# A nanobody against the DUF2493 domain-containing protein of Aquabacterium olei

The site on this Aquabacterium olei DUF2493 domain-containing protein poses a problem of mixed chemistry. Prolines, a leucine and a tryptophan offer nonpolar surface, but they lie among acidic side chains, arginines and glycine-rich backbone. A binder has to cover the nonpolar patches without stranding the polar groups beside them. Every structure and binding effect here is computed by a structure prediction model, and none is measured.

Target sequence: MRVLVCGGLEADDQHAVFHALDLVLTRYQVTVLIHGAARGADTLADQWAVARGIERQVFPVPPEQWERVGLAASPLRNTRMLVAGRPDALVAFPGGPGTEDMVNQARVAGLPVWRPYG

Starting nanobody: QVQLQESGGGLVQAGGSLRLSCAASGNIFSIIAEGWYRQAPGKEREFVAGIDDGGSISYADSVKGRFTISRDNAKNTVYLQMNSLKPEDTAVYYCAVLTLDPRDRSRYTQYWGQGTQVTVSS

In silico complex, binder last:
């Protein structure tokens, strides 16, 4: 199972992020953790994957995309995570409008979305 | 509607520093990315630095290592710290934000500030 993670800057809640992702492990075999290299939930999920020996596929916003398409580079990175990352599910932690963009794109693509904390 | 208020531009000698500020107001909870652009006379507007809602940061090669973008969430303000300024950095600097339309979640809208002049003398 390929799991995409997103969420905001509540970086001090490692236990909450680890707990939710460990629950996924009790039900599914996670083969890859996918995230956008953002601060907050992405960073904590990355640490979780390292701690659990799970492979990571990381999608930073490339500098040339900011130059080529401007600020749209950020939501385009979310699109690349769906198209190139090919996740089976999204785990979305609480966050801001960037998190809502990821959730909206995932839902349009027909991806199952779990929001463990709303 | 998002309103952007830029400040901090001016005249500085080569090697000097300036800090630009961009305060956002209005529907700020729809902002997914923020950035700085610049336009020198007779040239196209070019990207300088960007930061998104998740904290991802990028710089143009020409400013990397000299400029730092940062965000103060409590003040809804984005900063551009410009160090080791060169005459080639002379331009009008524009703040920009990208918003996600709450009524059409596939639609993005970009807003621009009025620009602030930065002049670096030799």
């Amino acid at each position: 199972m390929r799991v995409l993670v997103c969420g905001g800057l509540e970086a001090d809640d490692q236990h909450a992020v680890f707990h939710a992702l460990d629950l996924v492990l009790t039900r599914y075999q996670v083969t890859v953790l996918i995230h956008g290299a953002a601060r907050g939930a992405d960073t904590l999920a990355d640490q979780w994957a390292v701690a659990r020996g799970i492979e990571r596929q990381v999608f930073p916003v490339p500098p040339e995309q900011w130059e080529r398409v401007g600020l749209a580079a950020s939501p385009l990175r979310n699109t690349r995570m769906l198209v190139a990352g090919r996740p089976d599910a999204l785990v979305a932690f609480p966050g801001g409008p960037g998190t809502e963009d990821m959730v909206n794109q995932a839902r349009v693509a027909g991806l199952p979305v779990w929001r463990p904390y709303g | 509607q998002v309103q952007l208020q830029e400040s901090g531009g001016g005249l500085v000698q080569a090697g000097g520093s300036l800090r630009l500020s961009c305060a956002a107001s209005g529907n700020i909870f729809s902002i997914i990315a923020e950035g700085w652009y610049r336009q020198a006379p007779g040239k196209e507007r070019e990207f300088v630095a960007g930061i998104d809602d998740g904290g991802s940061i990028s710089y143009a090669d020409s400013v990397k290592g000299r400029f730092t973008i940062s965000r103060d969430n409590a003040k809804n303000t984005v900063y551009l710290q410009m160090n080791s300024l060169k005459p080639e950095d002379t331009a009008v600097y524009y703040c920009a934000v990208l918003t996600l339309d709450p009524r059409d979640r596939s639609r993005y809208t970009q807003y621009w500030g009025q620009g602030t002049q930065v002049t670096v003398s030799s």

Numbering is sequential along each chain and follows no antibody scheme. Edits are always in the nanobody, and each variant is compared with the working design, the best one up to that point.

## CDR1 and CDR2 along the target's glycine-rich segments

The first variant is Ile32Lys/Gly54Phe/Arg105Ile. Ile32 in CDR1 rests against target Pro75, Pro97 and Gly98, Gly54 in CDR2 forms a backbone-to-backbone hydrogen bond with target Arg39, and Arg105 in CDR3 leans on target Asn104. Should these edits be made, predicted recognition of the target deteriorates sharply. The model cannot place the nanobody reliably. Burying a charge among prolines or crowding a close backbone approach could explain this, but the edits cannot be separated.

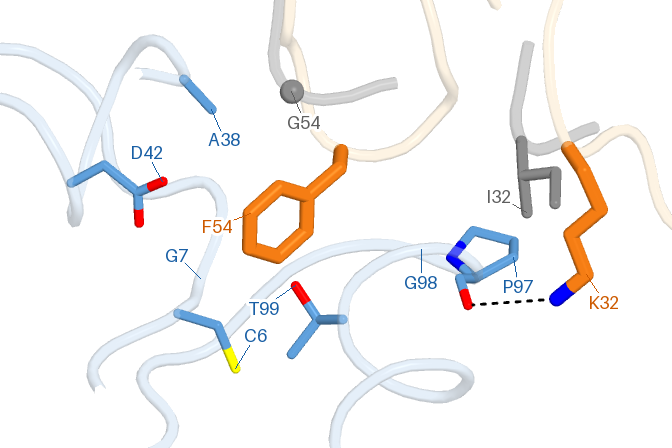
Gly54Phe and Ile32Lys near target Ala38, Asp42, Pro97 and Gly98, with old side chains gray, new ones orange and target residues blue. The close-ups each come from a single predicted structure, whose polar contacts are dashed; the text follows the consensus of the predictions, so the two can differ.

Ser56Lys/Tyr59Met changes CDR2, where Ser56 grazes target Gly36, Ala37, Ala38 and Arg77, and Tyr59 grazes target Pro63. As far as predicted binding goes, the pair is strongly detrimental. Lys56 only brushes target Trp66, Met59 finds no stable partner, and the nanobody's Asp52 loses its hydrogen bond to target Ser74. A lysine near Arg77 may be repelled, though losing the tyrosine could also matter.

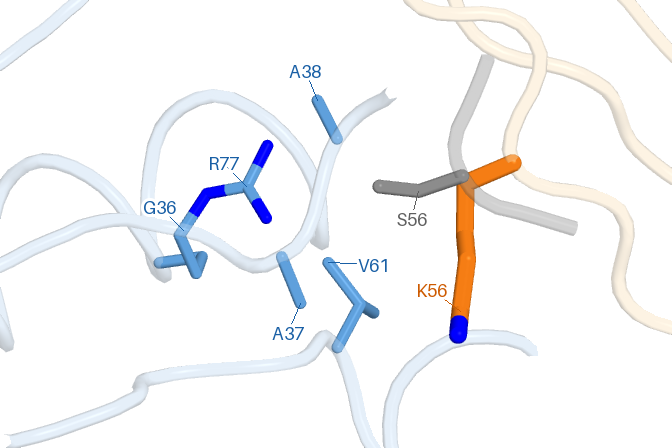
Ser56Lys beside target Ala38, Val61 and Arg77.

Asp53Lys replaces a CDR2 residue that lies along target Gly96, Pro97 and Gly98 and hydrogen-bonds to the Gly98 backbone. From what the model says, this edit likely diminishes binding greatly. Lys53 merely skims Pro97 and Gly98, and neighboring Gly54 loses its bond to target Arg39. A carboxylate can accept a hydrogen bond from a backbone amide and lysine's amine cannot, so Asp53 probably anchors this turn.

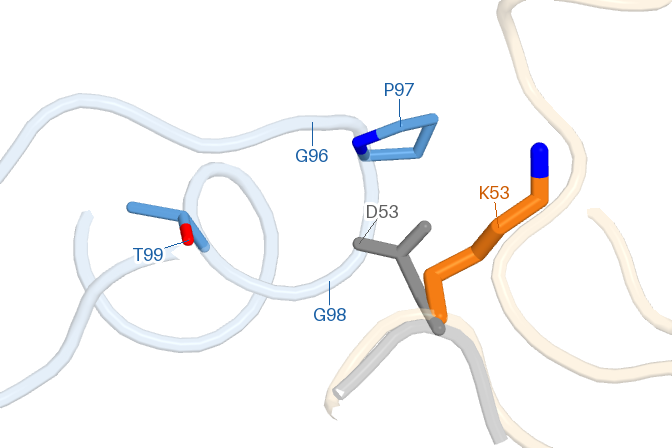
Asp53Lys at target Gly96, Pro97, Gly98 and Thr99.

Ser30Gly removes a CDR1 side chain in faint contact with target Pro97. What it does to modelled binding is leave it about as is. Gly30 keeps the faint contact, suggesting that the hydroxyl contributes little. The starting nanobody remains the working design.

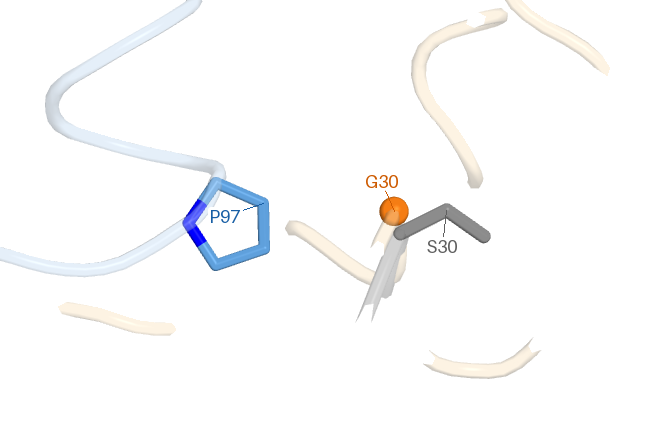
Ser30Gly next to target Pro97.

Ser30Gly/Ser56Asp repeats that edit and adds an acid where Ser56 grazes target Ala38 and Arg77. Should both be made, recognition is predicted to improve, and this becomes the working design. Asp56 meets target Val61 and hydrogen-bonds to Trp66, while the nanobody's Ala33 moves from Trp66 to target Leu71. Since Ser30Gly alone is neutral, the aspartate is the likelier source, perhaps because it suits the nearby Arg77 and indole in this setting.

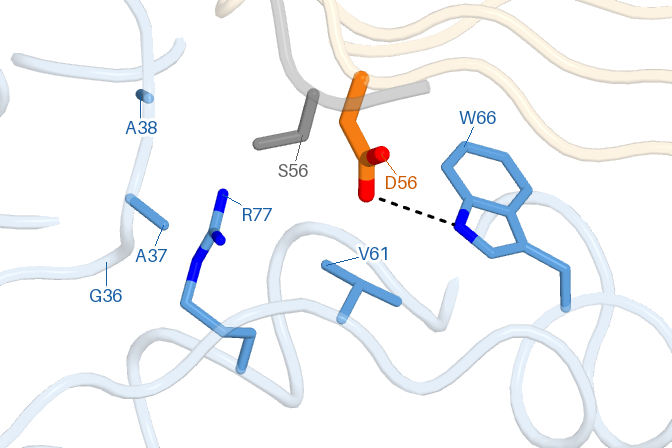
Ser56Asp among target Ala38, Val61, Trp66 and Arg77.

## CDR3 and the Leu71 surface

Gly35Arg/Leu100Arg alters Gly35 of CDR1, which just reaches target Leu71, and Leu100 of CDR3, which lies against target Glu100. As far as binding goes, the pair is predicted to be severely detrimental. No dependable binding geometry emerges. Arginine might seem a match for the glutamate, but there may be no room for one at position 35, and either edit could be responsible.

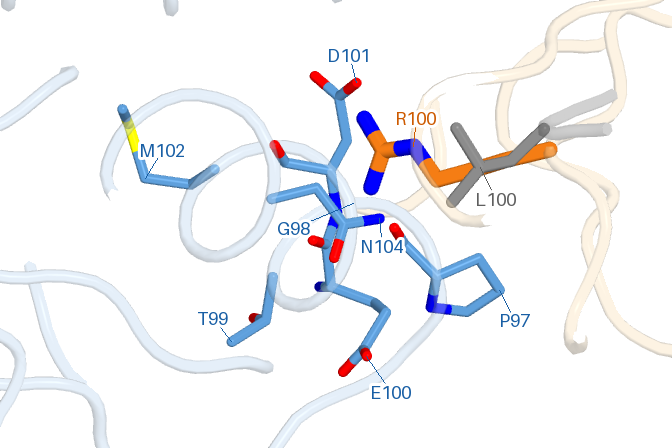
Leu100Arg, laid onto the earlier design's pose, near target Pro97, Glu100, Asp101 and Asn104.

Leu100Ser changes only the leucine that covers target Glu100. From what the model says, it likely diminishes binding. Ser100 makes no lasting contact, and the nanobody's Asp56 leaves target Val61 while gaining a salt bridge to Arg77. Even beside acidic residues, position 100 appears to benefit from a nonpolar side chain long enough to reach their methylene groups.

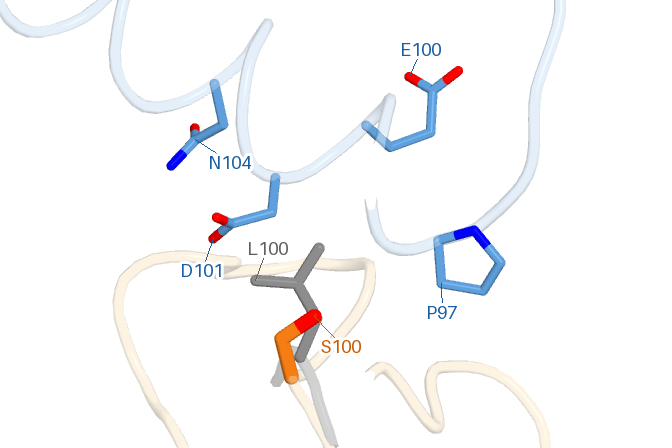
Leu100Ser facing target Pro97, Glu100, Asp101 and Asn104.

In Ile31Leu/Leu98Asp/Leu100Asp, the original Ile31 brushes target Pro97, Leu98 of CDR3 nestles against target Leu71 and Pro75, and Leu100 covers target Glu100. What these edits do to predicted binding is weaken it drastically, leaving the complex without a well-defined arrangement. Plausibly one carboxylate is stranded on nonpolar surface and the other is repelled by target Glu100 and Asp101, though their shares are unknown.

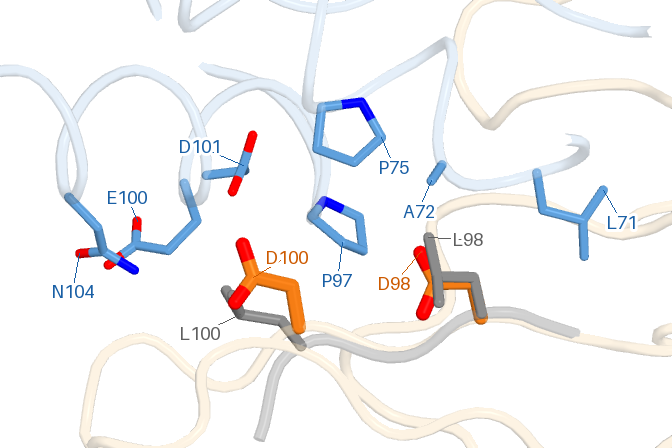
Leu98Asp and Leu100Asp, laid onto the earlier design's pose, near target Leu71, Pro75, Glu100 and Asp101.

Gly30Leu/Leu100Lys/Gln110Ile changes the same leucine over target Glu100, plus Gly30 and CDR3's Gln110, which lightly touch target Pro97 and Leu71 respectively. Should these be made, modelled recognition deteriorates greatly. Lys100 does form a salt bridge with target Asp101, but Leu30 stays marginal, Ile110 has no consistent partner, and the nanobody's Ile32 leaves target Pro75. The ion pair evidently does not offset whatever the combination costs.

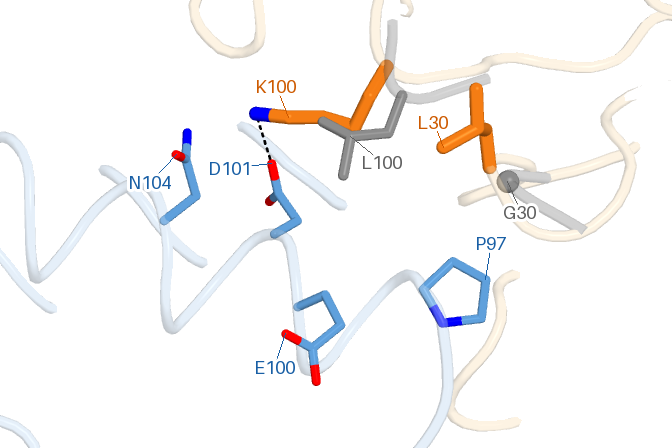
Leu100Lys and Gly30Leu near target Pro97, Glu100 and Asp101.

## The helical face around Trp66 and Leu71

Ile51Phe/Ser58Ile enlarges two CDR2 residues: Ile51 skims target Trp66, and Ser58 sits against it. As far as computed binding goes, this is strongly detrimental. Ile58 still meets Trp66, but Phe51 has no stable contact, and the nanobody's Asp52, Asp53 and Asp56 each lose packing. Position 51 usually points into a nanobody's core, so a ring there may distort CDR2, although Ile58 could contribute.

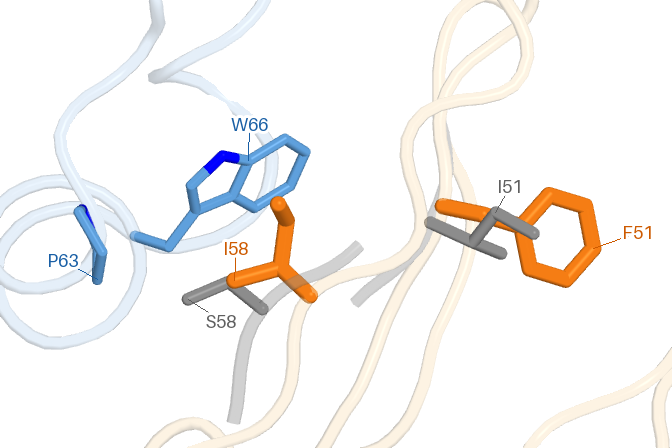
Ser58Ile and Ile51Phe near target Pro63 and Trp66.

Gly30Glu/Gly35Trp adds side chains to CDR1 glycines that lightly touch target Pro97 and Leu71 respectively. From what the model says, the pair likely diminishes binding severely. The nanobody's placement becomes uncertain, as in the variant carrying Arg35. That suggests little room at position 35, though neither bulky residue is tested alone.

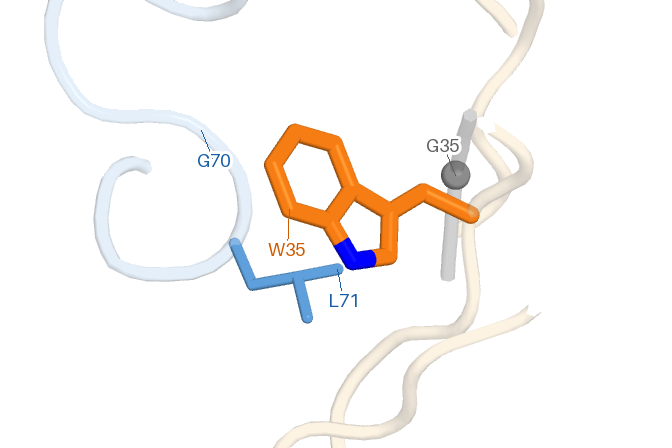
Gly35Trp beside target Gly70 and Leu71.

Ile51Trp/Asp53Ser replaces the isoleucine that skims target Trp66 and the aspartate bonded to the target's Gly98 backbone. What the pair does to predicted binding is weaken it greatly. The nanobody shifts, Trp51 holds no contact, and Ser53 only grazes target Gly98 and Thr99 without the hydrogen bond. Crowding within CDR2 and loss of its anchor are both plausible causes.

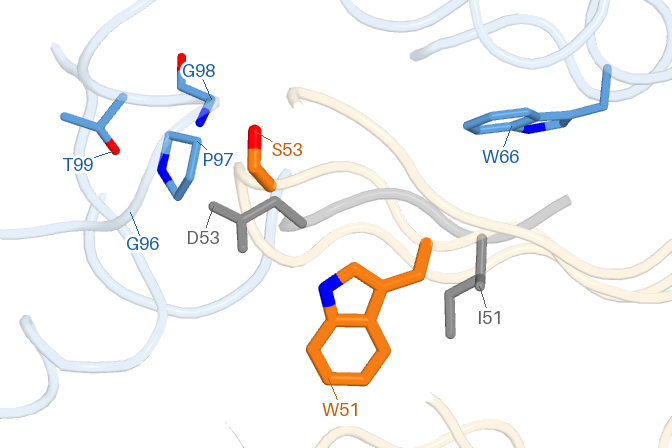
Asp53Ser and Ile51Trp with target Trp66, Gly96, Pro97 and Gly98.

Phe29Leu/Ile31Leu/Leu98Phe alters two CDR1 residues on the fringe of target Pro97, along with the leucine against target Leu71 and Pro75. Should these be made, predicted recognition continues essentially unaltered, and they are not kept. Leu29 loses touch, Leu31 stays peripheral, and Phe98 keeps Leu71 while trading Pro75 for Ala72. Position 98 seems to accept either hydrophobic shape.

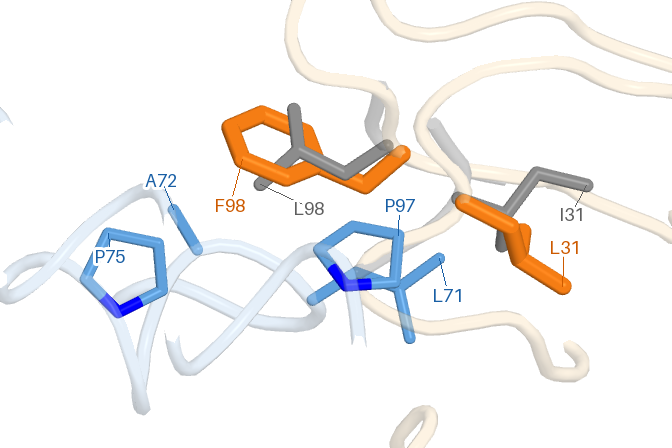
Leu98Phe and Ile31Leu near target Leu71, Ala72, Pro75 and Pro97.

Ser58Tyr replaces the small CDR2 residue resting on target Trp66. As far as modelled binding goes, it is beneficial, and it joins the working design. Tyr58 spans target Pro63, Trp66 and Glu67 and hydrogen-bonds to Glu67. Framework Phe47 settles against target Gly70 and Leu71, while framework Tyr37 loses its bond to the Leu71 backbone. The gain probably comes from a flat ring covering proline and indole while its hydroxyl finds a polar partner.

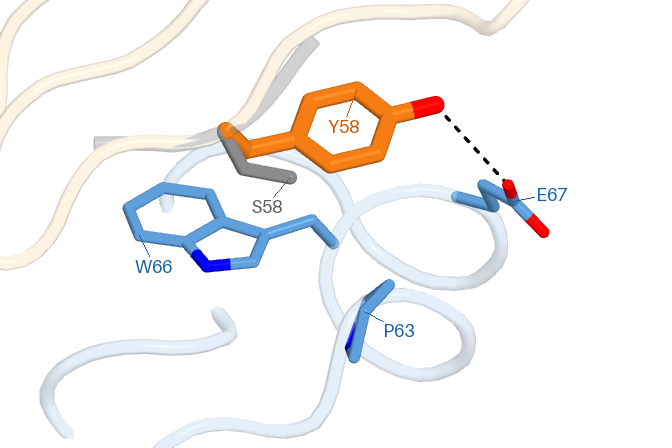
Ser58Tyr against target Pro63, Trp66 and Glu67.

## The rim at Val108, Leu71, Val61 and Pro97

Ser106Thr adds a methyl group to a CDR3 residue with no regular target contact. From what the model says, it likely has no real effect on binding, and it is set aside. Thr106 just reaches target Val108, probably too lightly to matter.

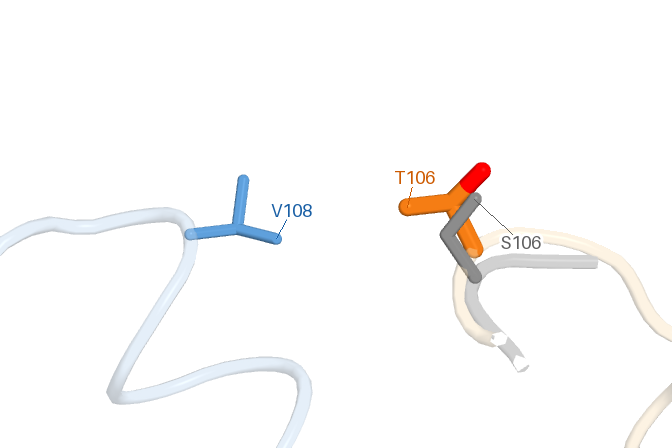
Ser106Thr near target Val108.

Glu34Met removes a CDR1 charge in slight contact with target Leu71. What it does to predicted binding is leave it much as is, so the working design stands. Met34 is similarly peripheral and apparently buries little additional surface.

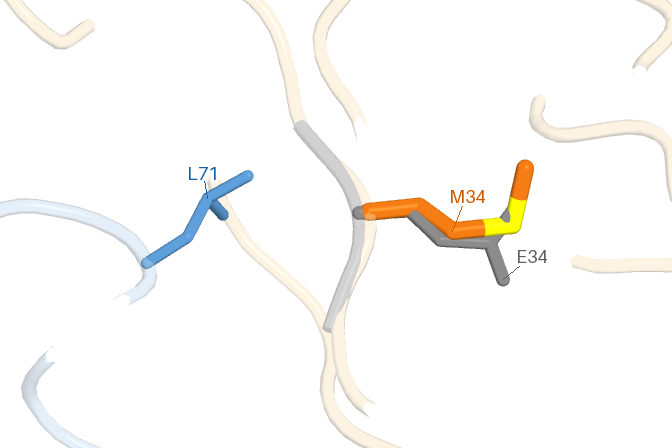
Glu34Met beside target Leu71.

Glu34Met/Asp56Ser/Ser106Thr combines those two edits with a return to serine at position 56, where the aspartate touches target Val61 and now forms a salt bridge with Arg77. Should all three be made, recognition is predicted to improve, and they enter the working design. Ser56 keeps Val61 without the salt bridge, while Met34 and Thr106 remain marginal. The contacts do not explain the gain. Asp56Ser is never tested alone, and the earlier advantage of aspartate suggests that the preference here depends on the other residues present.

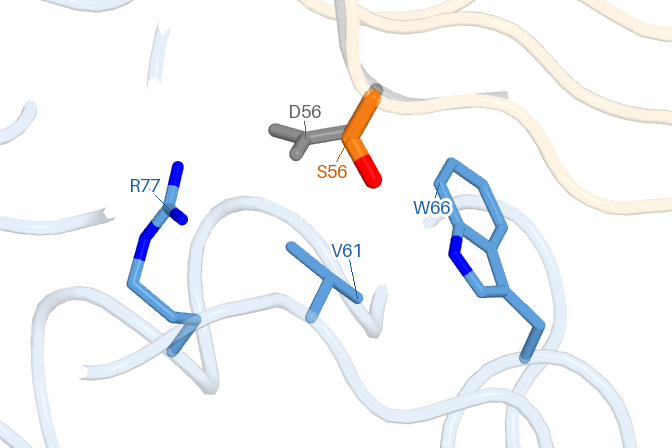
Asp56Ser near target Val61, Trp66 and Arg77.

Ile32Leu reshapes the CDR1 side chain lying against target Pro75 and Pro97. As far as predicted binding goes, it is neutral and is not adopted. Leu32 keeps Pro97 but leaves Pro75, while the nanobody's Asp53 regains Pro97. Either branched hydrocarbon seems adequate here.

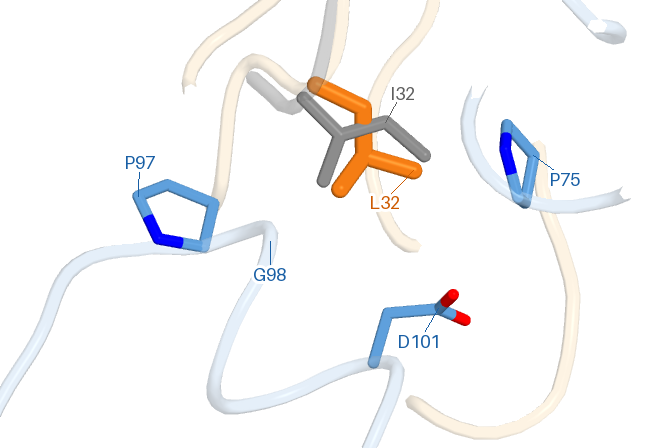
Ile32Leu among target Pro75, Pro97, Gly98 and Asp101.

## The whole interface

The best design overall carries Ser30Gly/Glu34Met/Ser58Tyr/Ser106Thr, with serine restored at position 56. It is predicted to bind far better than the starting nanobody, and its interface is modelled with confidence.

Final nanobody: QVQLQESGGGLVQAGGSLRLSCAASGNIFGIIAMGWYRQAPGKEREFVAGIDDGGSIYYADSVKGRFTISRDNAKNTVYLQMNSLKPEDTAVYYCAVLTLDPRDRTRYTQYWGQGTQVTVSS

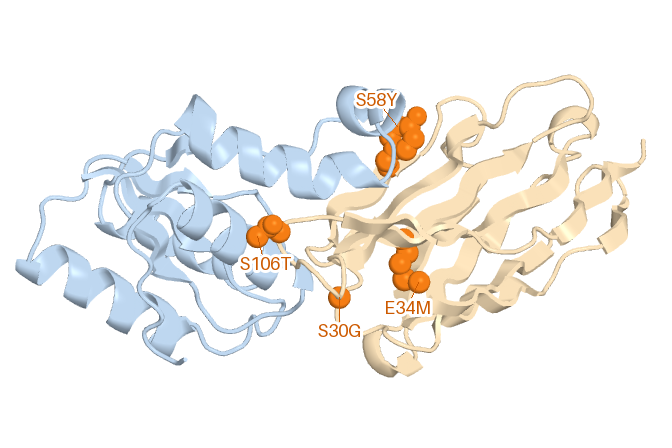
The final complex, with the target pale blue, the nanobody pale orange and side chains that differ from the start as orange spheres.

The predictions favor a CDR2 with a precise polar core. The nanobody's Asp53 bonds to the target's Gly98 backbone, Gly54 pairs with the Arg39 backbone, and Asp52, never edited, engages Ser74 and Arg77. Beside this core they favor tyrosine at position 58, covering target Pro63 and Trp66 and bonding to Glu67, and a small residue at 56, either serine or aspartate according to context.

Elsewhere they favor nonpolar cover: isoleucine or leucine at nanobody position 32 against target Pro97, leucine or phenylalanine at 98 against target Leu71, and leucine at 100 over target Pro97, Glu100 and Asp101. In the final model, the nanobody's Phe47 adds aromatic packing on Trp66 and Leu71, while its Arg105 and Tyr108 supply polar partners for target Glu100 and Asp101. Framework Asp61 lies close to target Glu67, a possible repulsion that remains untested.

The clearest things to avoid are lysine at nanobody position 53 and serine at 100, each unfavorable alone. With less certainty, because they appear only in combinations, the predictions also disfavor bulk at 35 and 54, aromatics at 51, lysine at 56, and charges at 32, 98 and 100, even where a salt bridge is on offer.